# An antibody Fv against an Mth938 domain-containing protein

The starting design was an antibody Fv set against an Mth938 domain-containing protein from Hippocampus comes.

Target: MSSPEIVSLSWGRMAVKGAPSPYKDCKVWPGGSRAWDWRETGTEHRPGVQVADVQEVLDKGVDLLLIGRGMNMALQVPPSTVERVTATGVQVRVLQTEAAVAEYNRLARGGANVGGVFHSTC

Starting design: VH: QVQLQQSGPELVRPGVSVKISCKGSGYNFKNDLMHWVKQSHAESLEWIGVILPKDGDTNYNQKFKDKATMTVDISSSTAYLELARLTSEDSAIYYCARQAPQRIYLRYWGQGTLVTVSS VL: DIVMTQTPKFLLVSAGDKVTITCKASQSVLESLTWYQQKPGQSPKLLIYYASKRATGVPDRFTGSGYGTDFTFTISTVQAEDLAVYFCQQKLFRPSTFGGGTKVEIK

Numbering runs sequentially along each chain; binder residues carry VH or VL, and unprefixed residues are the target's. CDR-H3 lay across Asp59, Asp63 and Thr88 to Val90, while CDR-H2 reached Met1 and Lys60. VL covered Asp63, Leu64, Gln91 and the loop through Asn113. All structures and binding outcomes here were computed, not measured.

## CDR-H3 and the surrounding loops

The first candidate combined VH p.Thr58Asn and p.Ile104Asn with VL p.Ser32Gly and p.Arg94Lys. VH Thr58 had made a backbone hydrogen bond with Met1, and VH Ile104 had packed against Asp63, Gly89 and Val90. VL Ser32 had grazed Asp63 and Gln91, while VL Arg94 had bonded to the Gly111 backbone and touched Asn113. The changes hurt predicted binding severely. No reliable pose emerged, and no single change could be blamed.

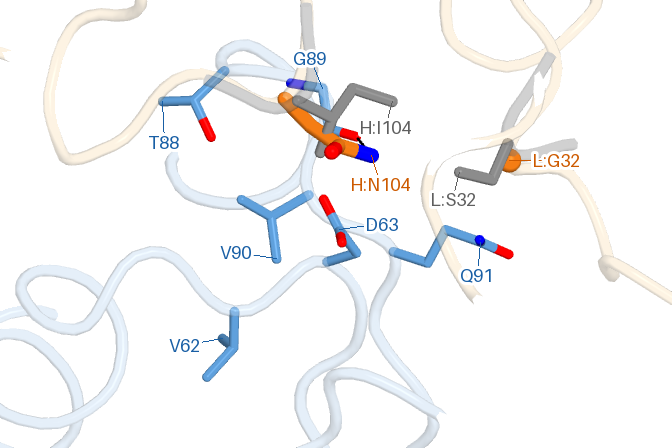
VH p.Ile104Asn and VL p.Ser32Gly near Asp63 and Thr88 to Gln91, with old side chains gray, new ones orange and target residues blue. The close-ups each come from a single predicted structure, whose polar contacts are dashed; the discussion ignores those that don't recur across predictions.

Through VH p.Tyr105Arg, the binder exchanged a ring that only brushed Thr88, and its predicted affinity held steady. The arginine found no lasting partner, though VL Tyr49 gained contact with Gly89 and VL Leu92 with Ala112. The ring had probably contributed little, and it stayed.

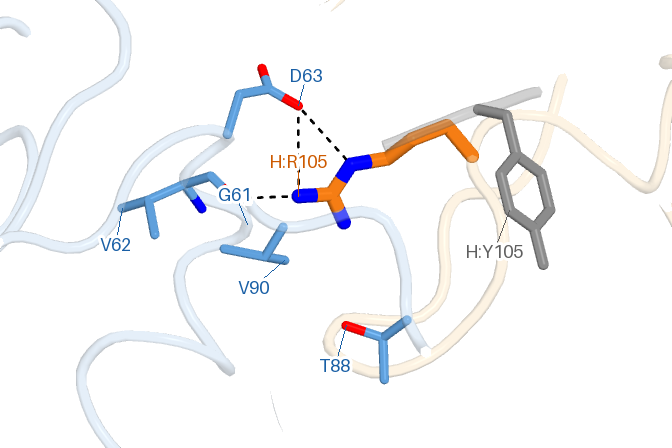
VH p.Tyr105Arg near Asp63, Thr88 and Val90.

VH p.Ile104Ser replaced the isoleucine lying against Asp63, Gly89 and Val90. The model indicated improved binding, and this became the working design. Serine still touched Gly89 and Val90, but added a backbone hydrogen bond with Thr88 and a bond to the Gly89 backbone. Neighboring contacts shifted, VH Gln102 reaching Gln55 and VH Leu33 leaving Gly61. A small polar residue probably suited the exposed backbone better than a branched hydrocarbon.

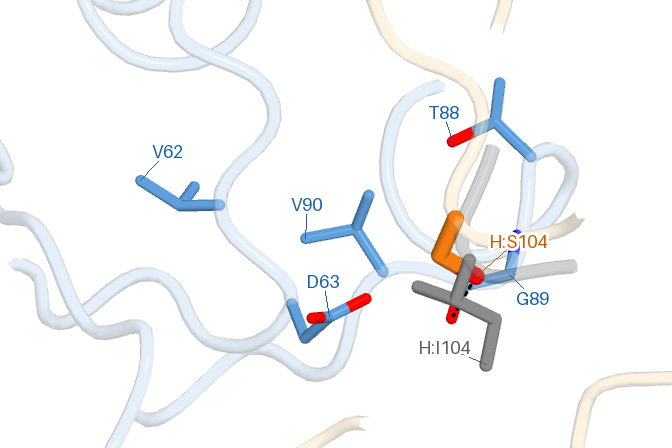
VH p.Ile104Ser beside Asp63, Thr88, Gly89 and Val90.

## The light chain and the flanking VH contacts

VL p.Leu30Phe altered a residue that had packed only on Gln91. The verdict was better predicted binding, and the change was kept. The ring spanned Leu64, Gln91 and Arg93, while VL Leu92 gained Asp63 and Ala112. A broad, flat side chain likely covered these strand residues more fully.

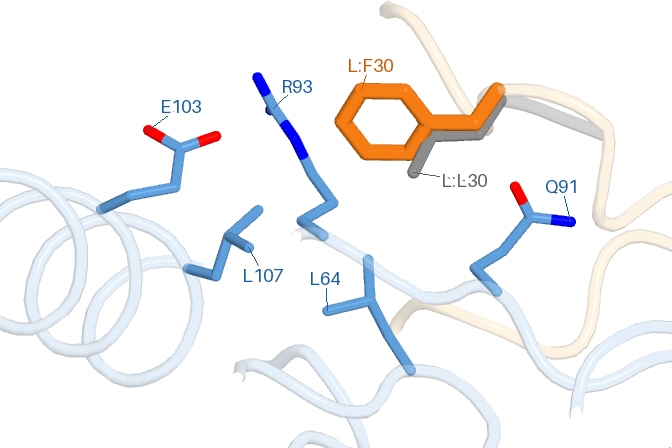
VL p.Leu30Phe beside Leu64, Gln91 and Arg93.

The next candidate joined VH p.Leu33Phe and p.Asp57Lys to VL p.Ser32Gln and p.Lys91Arg. VH Leu33 had skimmed Lys60 and Gly61, VH Asp57 had rested on Met1, VL Ser32 had grazed Asp63 and Gln91, and VL Lys91 had formed a salt bridge with Asp63. The probable effect was a large impairment. The model settled on no pose; crowding around Asp63 was one possible cause, but nothing isolated it.

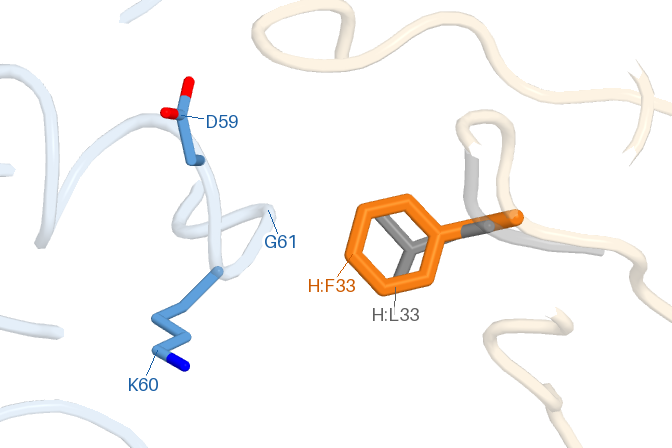
VH p.Leu33Phe near Asp59, Lys60 and Gly61.

VL p.Ser32Leu alone enlarged the serine at the edge of Asp63 and Gln91. Set against the working design, this variant was predicted to be a far weaker binder. Leucine packed on both residues, but VH Ser104 lost its Thr88 bond and Val90 contact, and VL Tyr49 lost a bond to the Ala87 backbone. In this setting, the added bulk apparently unseated its neighbors.

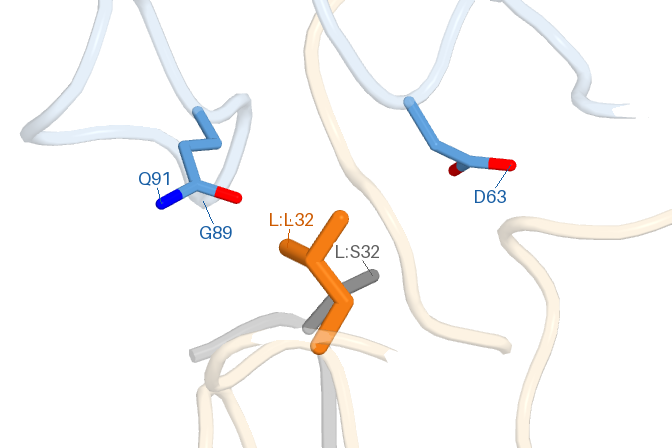
VL p.Ser32Leu beside Asp63, Gly89 and Gln91.

VH p.Leu52Met came with VL p.Phe30Ala, p.Tyr49Phe and p.Arg94Leu. VH Leu52 had scarcely reached Lys60, and VL Phe30 had covered Leu64, Gln91 and Arg93. VL Tyr49 had engaged Ala87 and Gly89, and VL Arg94 had met Gly111 and Asn113. The changes hurt computed binding badly, leaving no dependable pose. Losing both a ring and a hydrogen-bonding hydroxyl may have mattered, though the effects could not be separated.

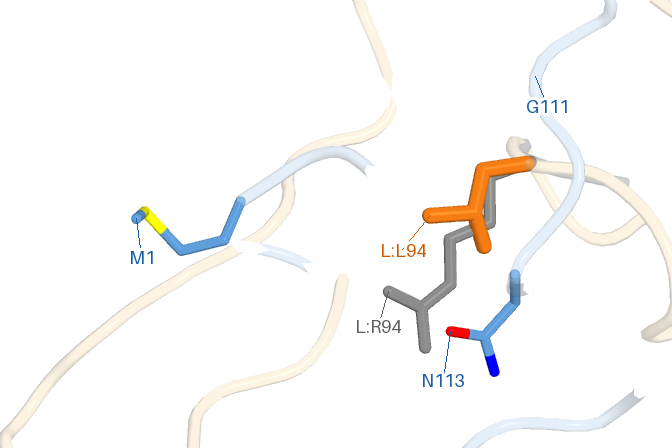
VL p.Arg94Leu near Met1, Gly111 and Asn113, with the variant laid onto the earlier design's pose.

With VL p.Phe93Tyr, a ring resting on Leu107, Gly110 and Ala112 acquired a hydroxyl, and expected affinity fell. Tyrosine touched Gly111 instead of Leu107, and VL Leu92 lost Asp63. The polar tip probably fitted poorly beside the nonpolar Leu107.

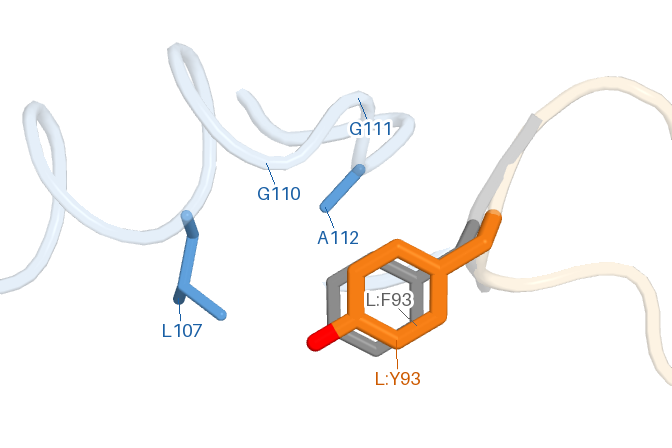
VL p.Phe93Tyr among Leu107, Gly110, Gly111 and Ala112.

## Around Asp63 and the helix leading to Lys60

VH p.Ser104His replaced a serine that by then bonded to Asp63 as well as Thr88 and Gly89, and touched Val90. The model reported impaired binding. Histidine kept Thr88 and Val90 and bonded to the Leu58 and Val62 backbones, but gave up Asp63 and Gly89. VH Gln102 also lost its bonds to Asp59 and Thr88. Together with the isoleucine result, this suggested that the site preferred a small residue.

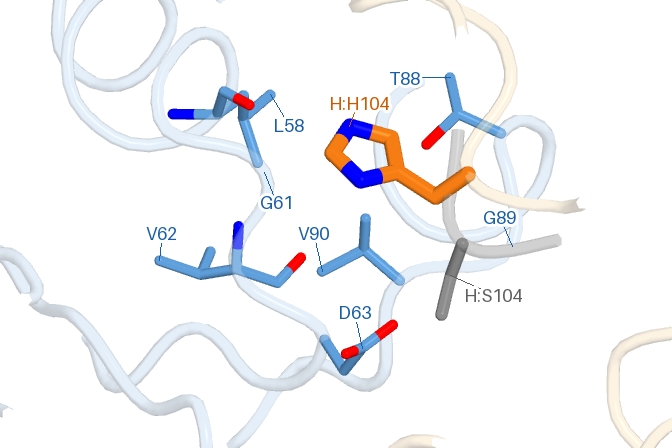
VH p.Ser104His among Leu58, Val62, Asp63, Thr88 and Gly89.

VH p.Asp55Ser removed the aspartate that had paired with Lys60. In sum, predicted binding was unaffected. Serine made no steady contact, while VH Leu33 regained Gly61. The salt bridge was perhaps worth little because water competed for both charges. The aspartate stayed.

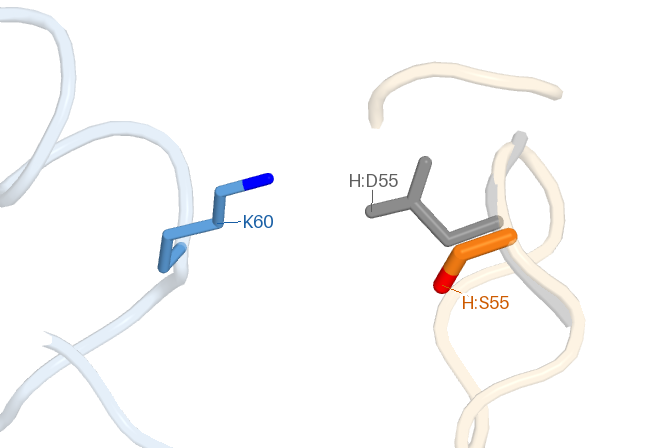
VH p.Asp55Ser near Lys60.

VL p.Ser32Arg put a long, positive side chain where serine had lightly touched Asp63 and Gln91. The probable result was a severe impairment. No trustworthy pose remained to explain it. Although Asp63 offered an opposite charge, arginine may have been hard to accommodate so near VL Lys91.

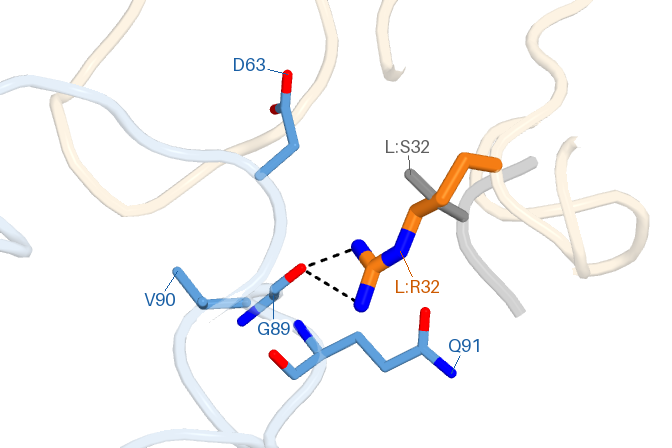
VL p.Ser32Arg near Asp63, Gly89, Val90 and Gln91.

VH p.Gln102Asp altered a glutamine that had packed on Gln55 and Leu58, bonded to Asp59 and made a backbone bond to Thr88. This variant was modelled as equivalent to the working design and was not kept. Aspartate retained Leu58 and Thr88 and bonded to Gln55, which may have offset placing its negative charge near Asp59.

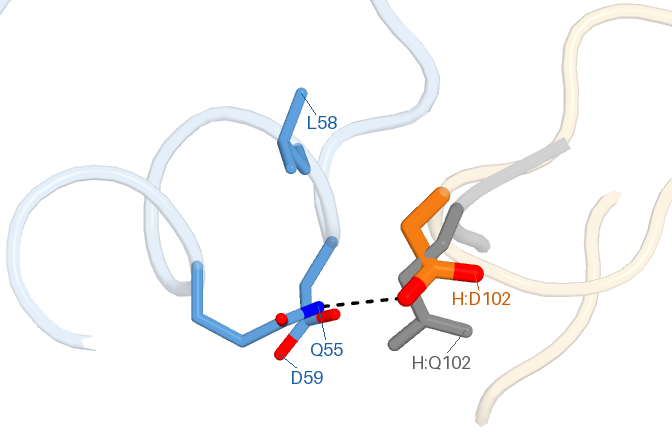
VH p.Gln102Asp beside Gln55, Leu58 and Asp59.

Another candidate combined VH p.Pro101Ala and p.Gln102Ser with VL p.Glu31Lys and p.Lys53Asn. VH Gln102 had engaged Gln55, Leu58, Asp59 and Thr88. The others had made only glancing contact: VH Pro101 with Asp59, VL Glu31 with Gln91, and VL Lys53 with Thr86 and Ala87. The changes helped predicted binding, and all four entered the working design. VH Ser102 left Gln55 and Asp59, kept Thr88 and added a backbone bond with Leu58; the other three remained marginal. CDR-H3 may have settled closer to the helix, but no change could be credited alone.

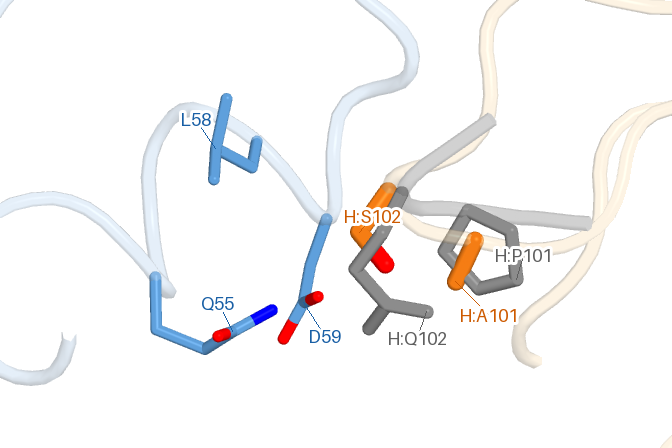
VH p.Gln102Ser and p.Pro101Ala near Gln55, Leu58 and Asp59.

VL p.Ser32Leu was then applied to this working design, where the serine still grazed Asp63 and Gln91. Predicted affinity held steady, and serine was retained. Leucine again packed on both, but this time only the contact of VL Leu92 with Asp63 was lost. The intervening changes seemingly made the bulk tolerable, showing how a substitution can depend on its background.

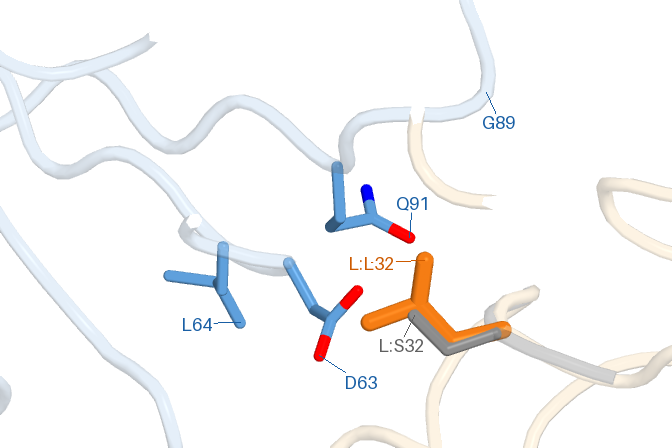
VL p.Ser32Leu beside Asp63, Leu64, Gly89 and Gln91.

## The whole interface

The best design carried VH p.Pro101Ala, p.Gln102Ser and p.Ile104Ser with VL p.Leu30Phe, p.Glu31Lys and p.Lys53Asn. Its predicted binding was far better than at the start, with a confidently modelled interface.

Final design: VH: QVQLQQSGPELVRPGVSVKISCKGSGYNFKNDLMHWVKQSHAESLEWIGVILPKDGDTNYNQKFKDKATMTVDISSSTAYLELARLTSEDSAIYYCARQAASRSYLRYWGQGTLVTVSS VL: DIVMTQTPKFLLVSAGDKVTITCKASQSVFKSLTWYQQKPGQSPKLLIYYASNRATGVPDRFTGSGYGTDFTFTISTVQAEDLAVYFCQQKLFRPSTFGGGTKVEIK

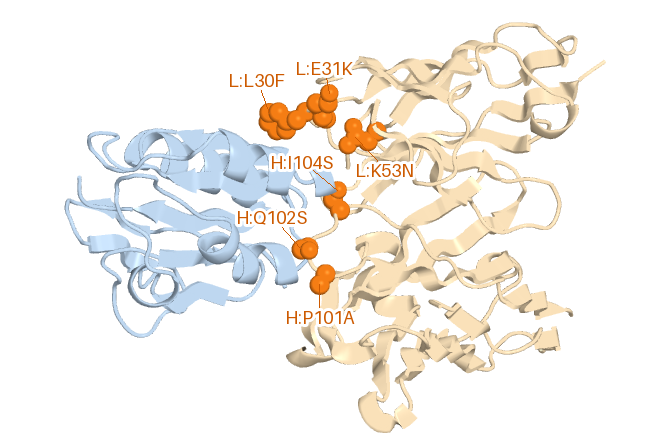
The final complex, with the target pale blue, the binder pale orange and side chains that differ from the start as orange spheres.

The predictions favored a CDR-H3 able to hydrogen-bond with the target's backbone at Leu58, Thr88 and Gly89: serine at VH 104 and, less certainly, at VH 102. They favored phenylalanine at VL 30, over Leu64 and Gln91, and at VL 93, against Leu107. The best design also kept VL Lys91 paired with Asp63, VL Tyr49 bonded to Ala87, and backbone bonds from VL Leu92, VL Arg94 and VH Thr58, though none was tested alone. The Lys60 salt bridge appeared dispensable. The predictions argued against bulk at VH 104, a hydroxyl on the VL 93 ring, and enlarging VL Ser32, where arginine was very costly and leucine was at best neutral.